Interviewer: The target is a YbgC/FadM family acyl-CoA thioesterase from Pseudomonadota: MRVRVYYEDTDAGGIVYYANYLRFFERARTDWLRAMGLNHRELASTEGLGLVVRDCAVRYLRPARLDDLLSVEVGLADPAADVGRASLRFAQRALLADESSGGGEVVLATGSVRVACIHQASGRPASLPGALLARLSEQIPAHSGADGTTPDGTARQQ

The starting design is a 66-residue minibinder: MSEKRQVRWSVSVSDEEGTRTASYAAANEYLASPSDEEFDRMLRDFADIFADFAREQVAEILLRKR

The two are predicted to dock like this:
Amino acid sequence: MRVRVYYEDTDAGGIVYYANYLRFFERARTDWLRAMGLNHRELASTEGLGLVVRDCAVRYLRPARLDDLLSVEVGLADPAADVGRASLRFAQRALLADESSGGGEVVLATGSVRVACIHQASGRPASLPGALLARLSEQIPAHSGADGTTPDGTARQQ
Amino acid sequence: MSEKRQVRWSVSVSDEEGTRTASYAAANEYLASPSDEEFDRMLRDFADIFADFAREQVAEILLRKR
Repeated sequence: MRVRVYYEDTDAGGIVYYANYLRFFERARTDWLRAMGLNHRELASTEGLGLVVRDCAVRYLRPARLDDLLSVEVGLADPAADVGRASLRFAQRALLADESSGGGEVVLATGSVRVACIHQASGRPASLPGALLARLSEQIPAHSGADGTTPDGTARQQ
Repeated sequence: MSEKRQVRWSVSVSDEEGTRTASYAAANEYLASPSDEEFDRMLRDFADIFADFAREQVAEILLRKR
């Protein structure tokens, strides 16, 4: 996901607010889930289910500035460990895109988040939709571990 | 190398289902000599992040107890 930094994202010094990285990550997770066939609105309206954040960790490494182009990446660092019956653990990174970085990898922030599936009416834990779990199983050899290209390591830190 | 910064911030909310934690670490060289404005902004930004996290967790916990 690409994000251009605008005035609304920055303080008076042109530096992105720490909270806005959380918004960028949330959008990227939503896009990732949509690509897997999970739409938050439909999950709520047809299944009565929602995804809520249970745990989150972010490391802020370098500031982003006005007019930077960011690349926001999310995925599963170890899908065999990160996909539960009722939860997902995302690895997350924000980087300067090539246009802003001058060709090198510049990591601005790293993070992890565990989201849990709940019944919206009760707040009680619920299983993730079977279609999603099946889709994720197709991408993961069941007993060979994860070999994805997603950011790693940060999903394991709190 | 473990951590290059001197500040980590966290909030935890616990109930019978377990603990939910938001943890933020700033590799922020400005902690050594930030301007007063930069430091205050950082503190307020994290305070807002923690309040939002806690409110969401507590609201959900209260829903389950109904």

Where does it sit?

Designer: The binder's second strand pairs with the target strand carrying Cys56, Val58 and Tyr60. Its second helix lies across the target's Tyr18, Ala19 and Leu22, then runs past Arg54 toward the loop around Gly123. These structures and all the changes in binding are predictions, not measurements.

Interviewer: What happens with valine in place of the binder's Ala26?

Designer: Predicted binding is far stronger, and this becomes the running best, the base for further mutations. Alanine, on the second strand, only grazes the target's Tyr60, whereas valine rests against both Tyr60 and Tyr18. That added nonpolar contact probably outweighs the binder's Arg41 leaving target Tyr17.

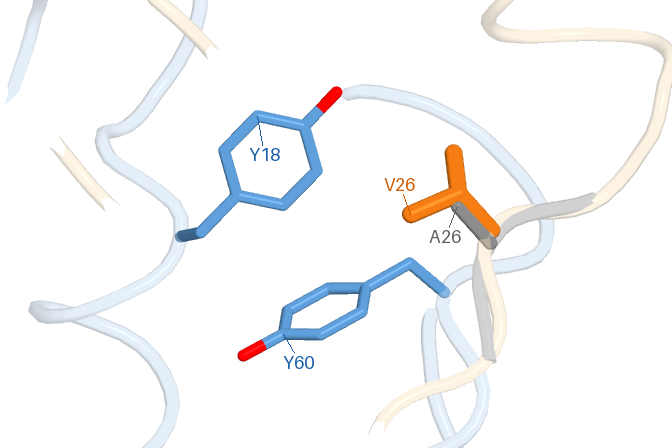
Valine in place of Ala26, with the old side chain gray, the new one orange, and target Tyr18 and Tyr60 blue. Throughout, dashed lines are the polar contacts of just the one model drawn; the discussion ignores those that don't recur across predictions.

Interviewer: And tyrosine in place of Ile49?

Designer: It is expected to hurt badly, so isoleucine stays. From the second helix, isoleucine nestles against the target's Tyr18, Ala19 and Leu22. Tyrosine cannot be placed reliably, so crowding by its larger ring is only a guess.

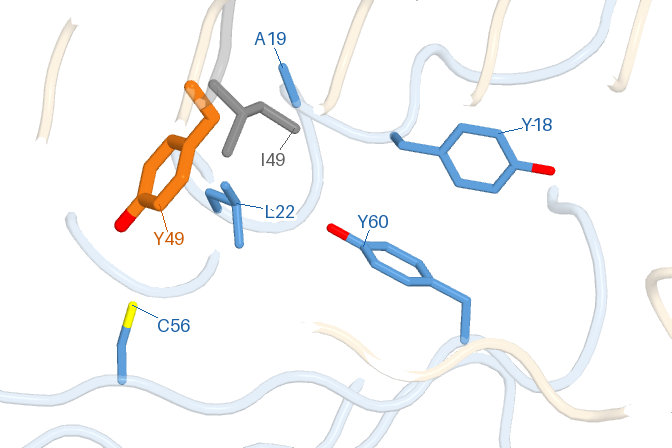
Tyrosine in place of Ile49, with target Tyr18, Ala19 and Leu22.

Interviewer: What about lysine in place of Thr21, together with methionine in place of Ala22?

Designer: The pair is far inferior by the score and is dropped. Lysine keeps the strand's backbone hydrogen bonds and adds one to target Arg54, while methionine meets target Cys56 more fully than alanine. Elsewhere, though, the binder's Val26, Tyr30 and Phe46 lose contact with the target's Tyr18, Leu61 and Tyr60, respectively. Those losses may be the cost, but neither mutation can be singled out.

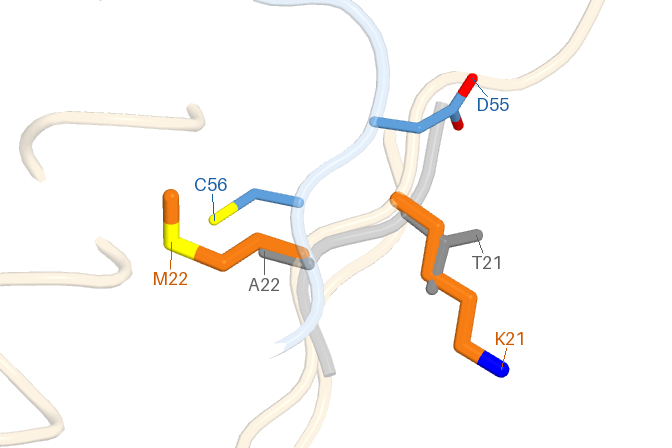
Lysine in place of Thr21 and methionine in place of Ala22, with target Asp55 and Cys56.

Interviewer: How does lysine fare in place of Glu60?

Designer: Predicted binding is about the same, and the running best stands. Glutamate, on the second helix, forms a salt bridge with target Arg54, while lysine merely brushes target Val52. The bridge apparently contributes little overall.

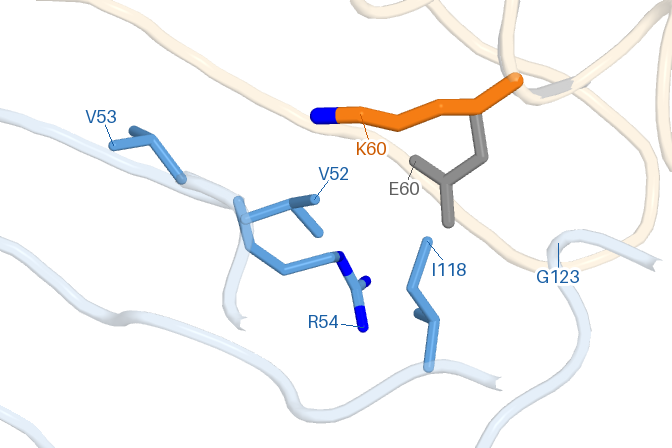
Lysine in place of Glu60, near target Val52 and Arg54.

Interviewer: Take arginine in place of Tyr24, plus asparagine in place of Asp45.

Designer: Predicted binding is far weaker, so neither is kept. On the strand, arginine retains tyrosine's contacts with target Leu22, Val58 and Tyr60 and hydrogen-bonds to Tyr60, but loses Cys56. On the helix, asparagine keeps aspartate's hydrogen bond to the backbone of target Tyr18, but loses the one to Ala19 and the contact with Tyr17. A charge on a nonpolar patch could be responsible, as could the loss of aspartate. This trial cannot separate them.

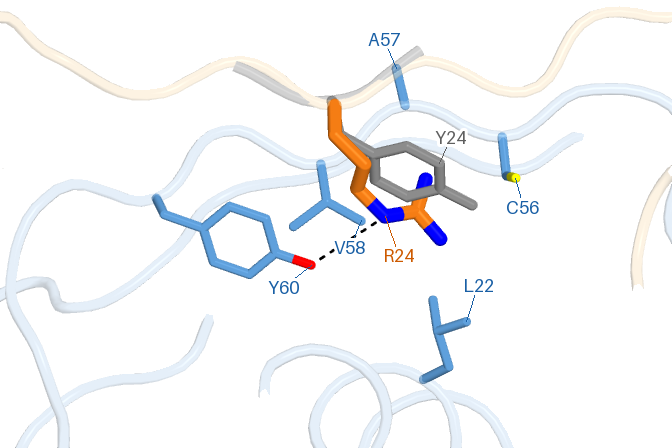
Arginine in place of Tyr24, with target Leu22, Cys56, Val58 and Tyr60.

Interviewer: What does leucine do in place of Tyr30?

Designer: It is expected to hurt, and tyrosine remains. From the first helix, tyrosine touches the target's Tyr18 and the stretch from Tyr60 to Pro63. Leucine holds that stretch but misses Tyr18, suggesting that a broad ring suits this surface better.

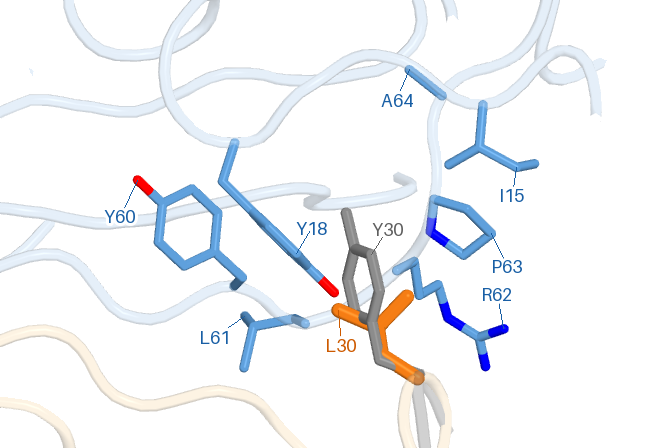
Leucine in place of Tyr30, with target Tyr18 and Tyr60 through Pro63.

Interviewer: And isoleucine in place of Ala27?

Designer: The two are level by the score, so alanine stays. Both pair with target Tyr60 through the strand backbone and touch Leu61. The extra bulk finds no new partner.

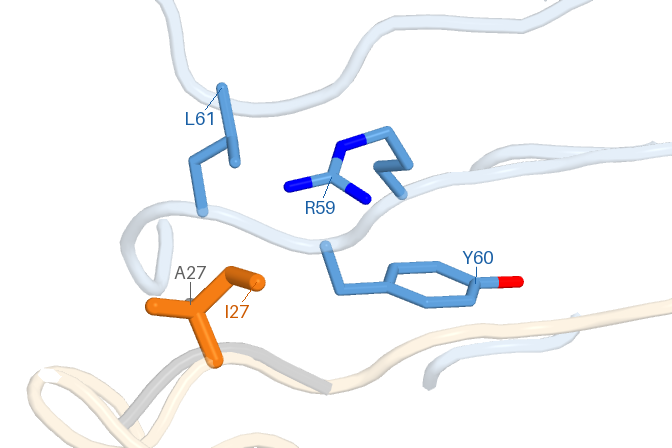
Isoleucine in place of Ala27, beside target Arg59, Tyr60 and Leu61.

Interviewer: What about glutamine in place of Ser2?

Designer: It is expected to make little difference and is not kept. This loop serine only skims target Arg59, and glutamine makes no lasting contact with the target.

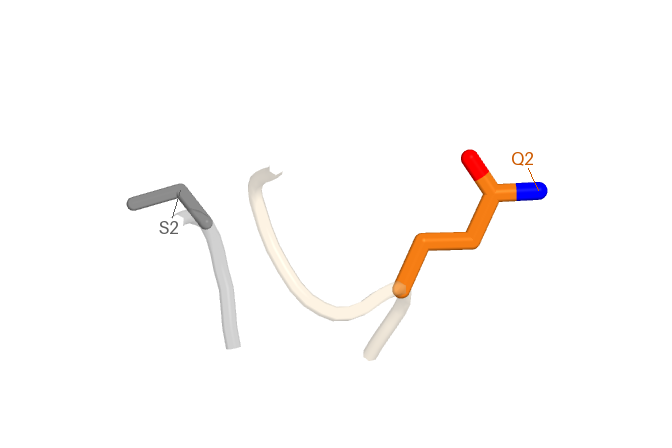
Glutamine in place of Ser2, with the old binder overlaid on the new pose.

Interviewer: How about leucine in place of Tyr24?

Designer: Predicted binding is stronger, and leucine joins the running best. It keeps the contacts with target Val58 and Tyr60 but gives up Leu22 and Cys56. The binder's Ser23 now touches target Ala57, while its Val26 loses target Tyr18 and its Asp45 loses the bond to target Ala19. A smaller nonpolar side chain may let the strands settle together, though the contacts alone do not explain the gain.

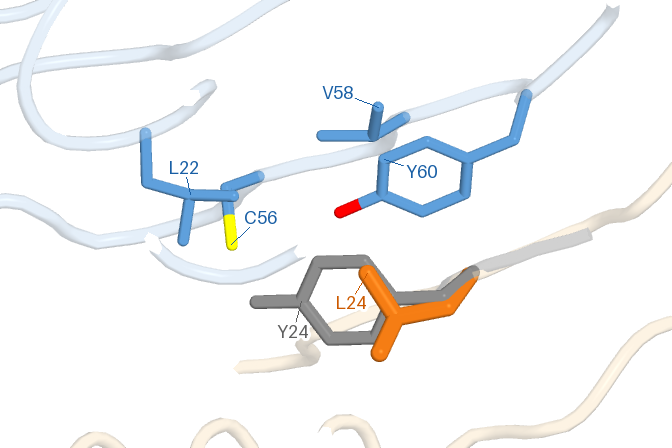
Leucine in place of Tyr24, with target Leu22, Cys56, Val58 and Tyr60.

Interviewer: What comes of threonine in place of Arg64?

Designer: It is a tie by the score, and arginine stays on the second helix. Arginine lies against target Gly123 and Arg124, close to the like charge of Arg54. Threonine touches only Gly123, so reduced repulsion may offset reduced contact.

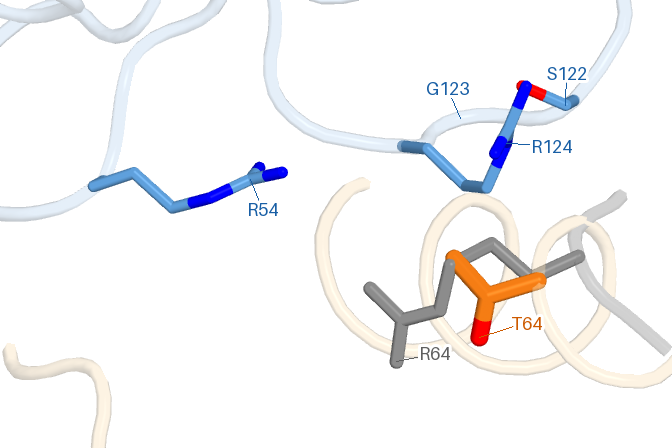
Threonine in place of Arg64, with target Arg54, Gly123 and Arg124.

Interviewer: And phenylalanine in place of Tyr30?

Designer: Predicted binding hardly moves, so tyrosine is retained. In the current running best, it rests only on target Leu61, and phenylalanine touches both Leu61 and Pro63. The hydroxyl seems dispensable here.

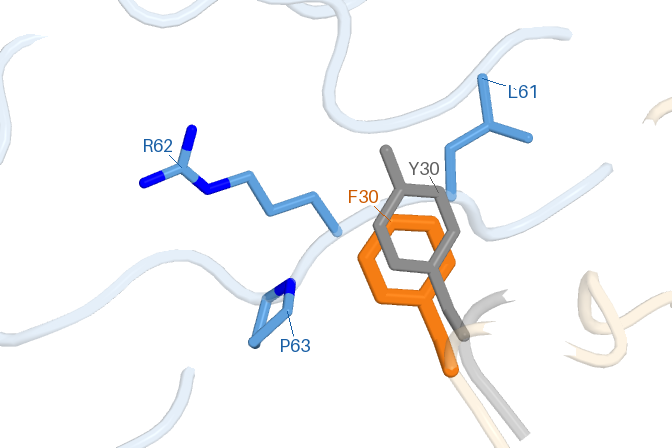
Phenylalanine in place of Tyr30, beside target Leu61, Arg62 and Pro63.

Interviewer: What happens with leucine in place of Asp45?

Designer: That is far inferior by the score and is discarded. Aspartate lies against target Tyr17 and Tyr18 and hydrogen-bonds to the Tyr18 backbone. Leucine keeps only the Tyr17 contact. Its side chain cannot accept a hydrogen bond, which probably leaves that backbone without a partner.

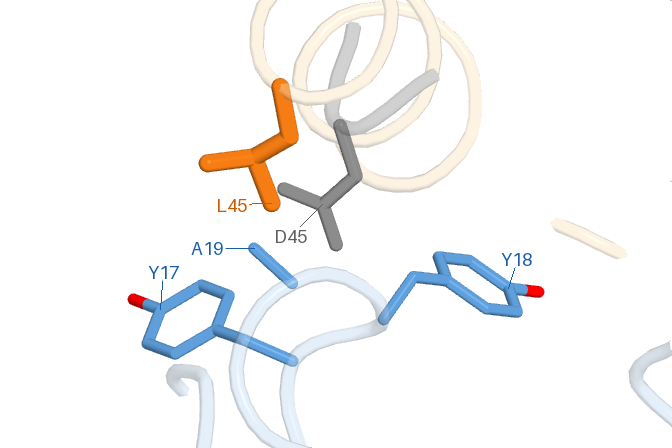
Leucine in place of Asp45, with target Tyr17, Tyr18 and Ala19.

Interviewer: How does arginine fare in place of Met42?

Designer: Predicted binding is weaker, so methionine stays. Either residue reaches target Tyr18 from the second helix, but with arginine the binder's neighbouring Arg41 loses its salt bridge to target Asp11. Contacts gained elsewhere apparently do not compensate. Adjacent positive charges may disturb that bridge.

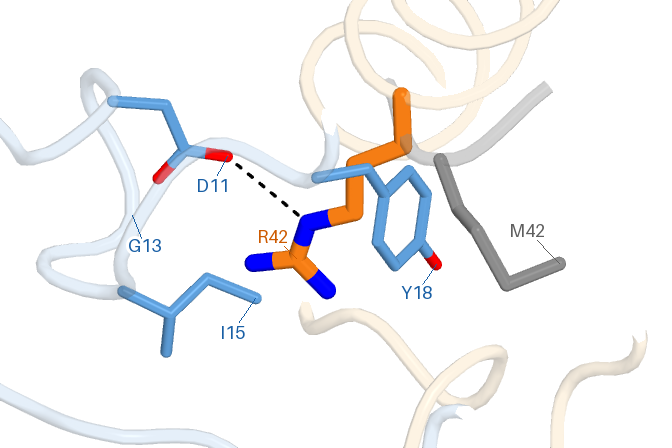
Arginine in place of Met42, near target Asp11 and Tyr18.

Interviewer: What about tryptophan in place of Tyr30?

Designer: It is expected to be about neutral, leaving the running best unchanged. Where tyrosine touches target Leu61, tryptophan spreads over Tyr18 and Tyr60 through Pro63, and hydrogen-bonds to Tyr18. More contacts need not mean stronger predicted binding, and any of the three aromatic rings seems sufficient.

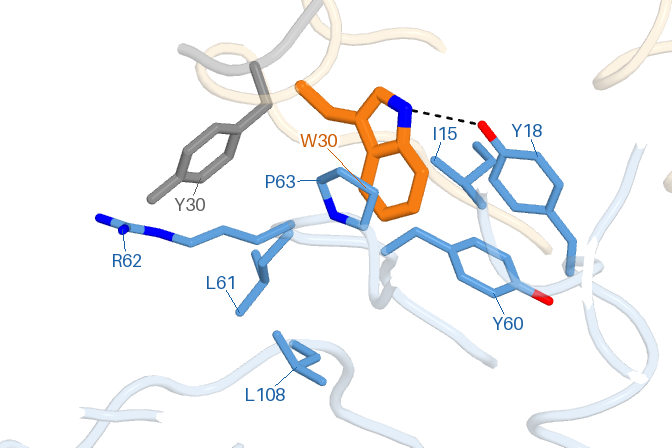
Tryptophan in place of Tyr30, with target Tyr18 and Tyr60 through Pro63.

Interviewer: Take serine in place of Arg20, together with leucine in place of Glu60.

Designer: The pair is superior by the score, and both are carried forward. On the strand, Arg20 presses a positive charge against target Arg54, whereas serine hydrogen-bonds to that residue's side chain and backbone. Leucine trades glutamate's salt bridge to Arg54 and contact with target Ile118 for packing against Val52 and Arg54. Relief of repulsion and nonpolar packing are both plausible causes, and neither mutation appears alone.

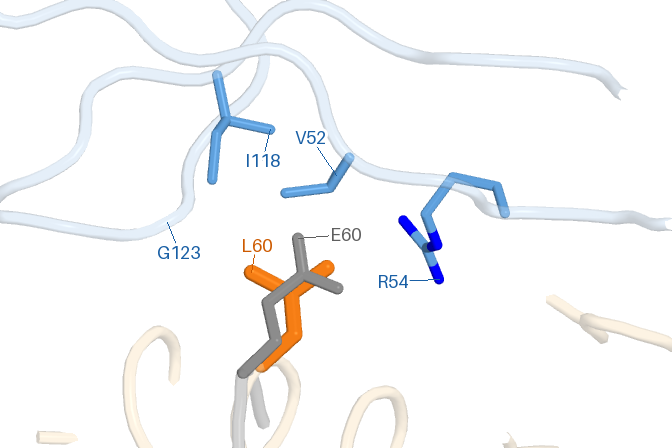
Leucine in place of Glu60, with target Val52, Arg54 and Ile118.

Interviewer: And methionine in place of Pro34?

Designer: It is expected to help, and it enters the running best. The loop proline has no stable contact with the target. Methionine just grazes target Tyr18, while the binder's Val26 loses contact with target Tyr60. These changes do not account for the improvement.

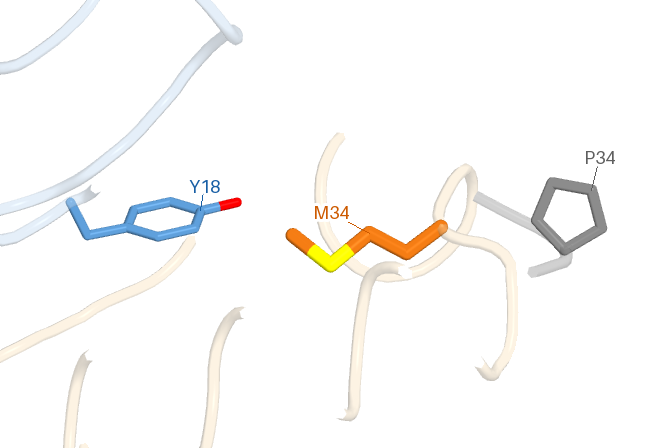
Methionine in place of Pro34, near target Tyr18, with the old binder overlaid on the new pose.

Interviewer: Which design is best overall?

Designer: The one combining Ser20, Leu24, Val26, Met34 and Leu60. Its predicted binding is far stronger than the starting design's, and its interface is modelled with confidence.

Its sequence is: MSEKRQVRWSVSVSDEEGTSTASLAVANEYLASMSDEEFDRMLRDFADIFADFAREQVALILLRKR

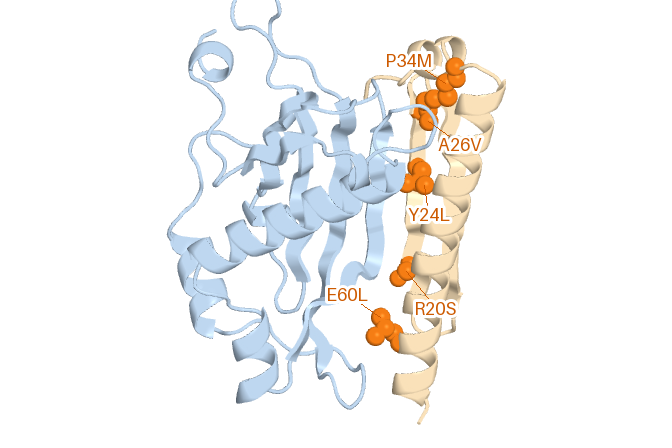
The whole final complex, with the target pale blue, the binder pale orange, and side chains that differ from the start as orange spheres.

Interviewer: So what does this target want from a binder?

Designer: The predictions favor a strand whose positions 21, 23, 25 and 27 pair with the backbone of target Cys56, Val58 and Tyr60. Along it, they prefer modest nonpolar side chains, leucine at 24 and valine at 26. Around target Tyr18, they favor a binder with an aromatic ring at 30, methionine at 42, a hydrogen-bonding aspartate at 45 and isoleucine at 49, plus methionine at 34 for unclear reasons. Near target Arg54, they favor small, polar serine at 20 combined with leucine at 60.

They disfavor tyrosine at 49, leucine at 30 or 45, and arginine at 42. Two combinations also look best avoided: lysine at 21 with methionine at 22, and arginine at 24 with asparagine at 45.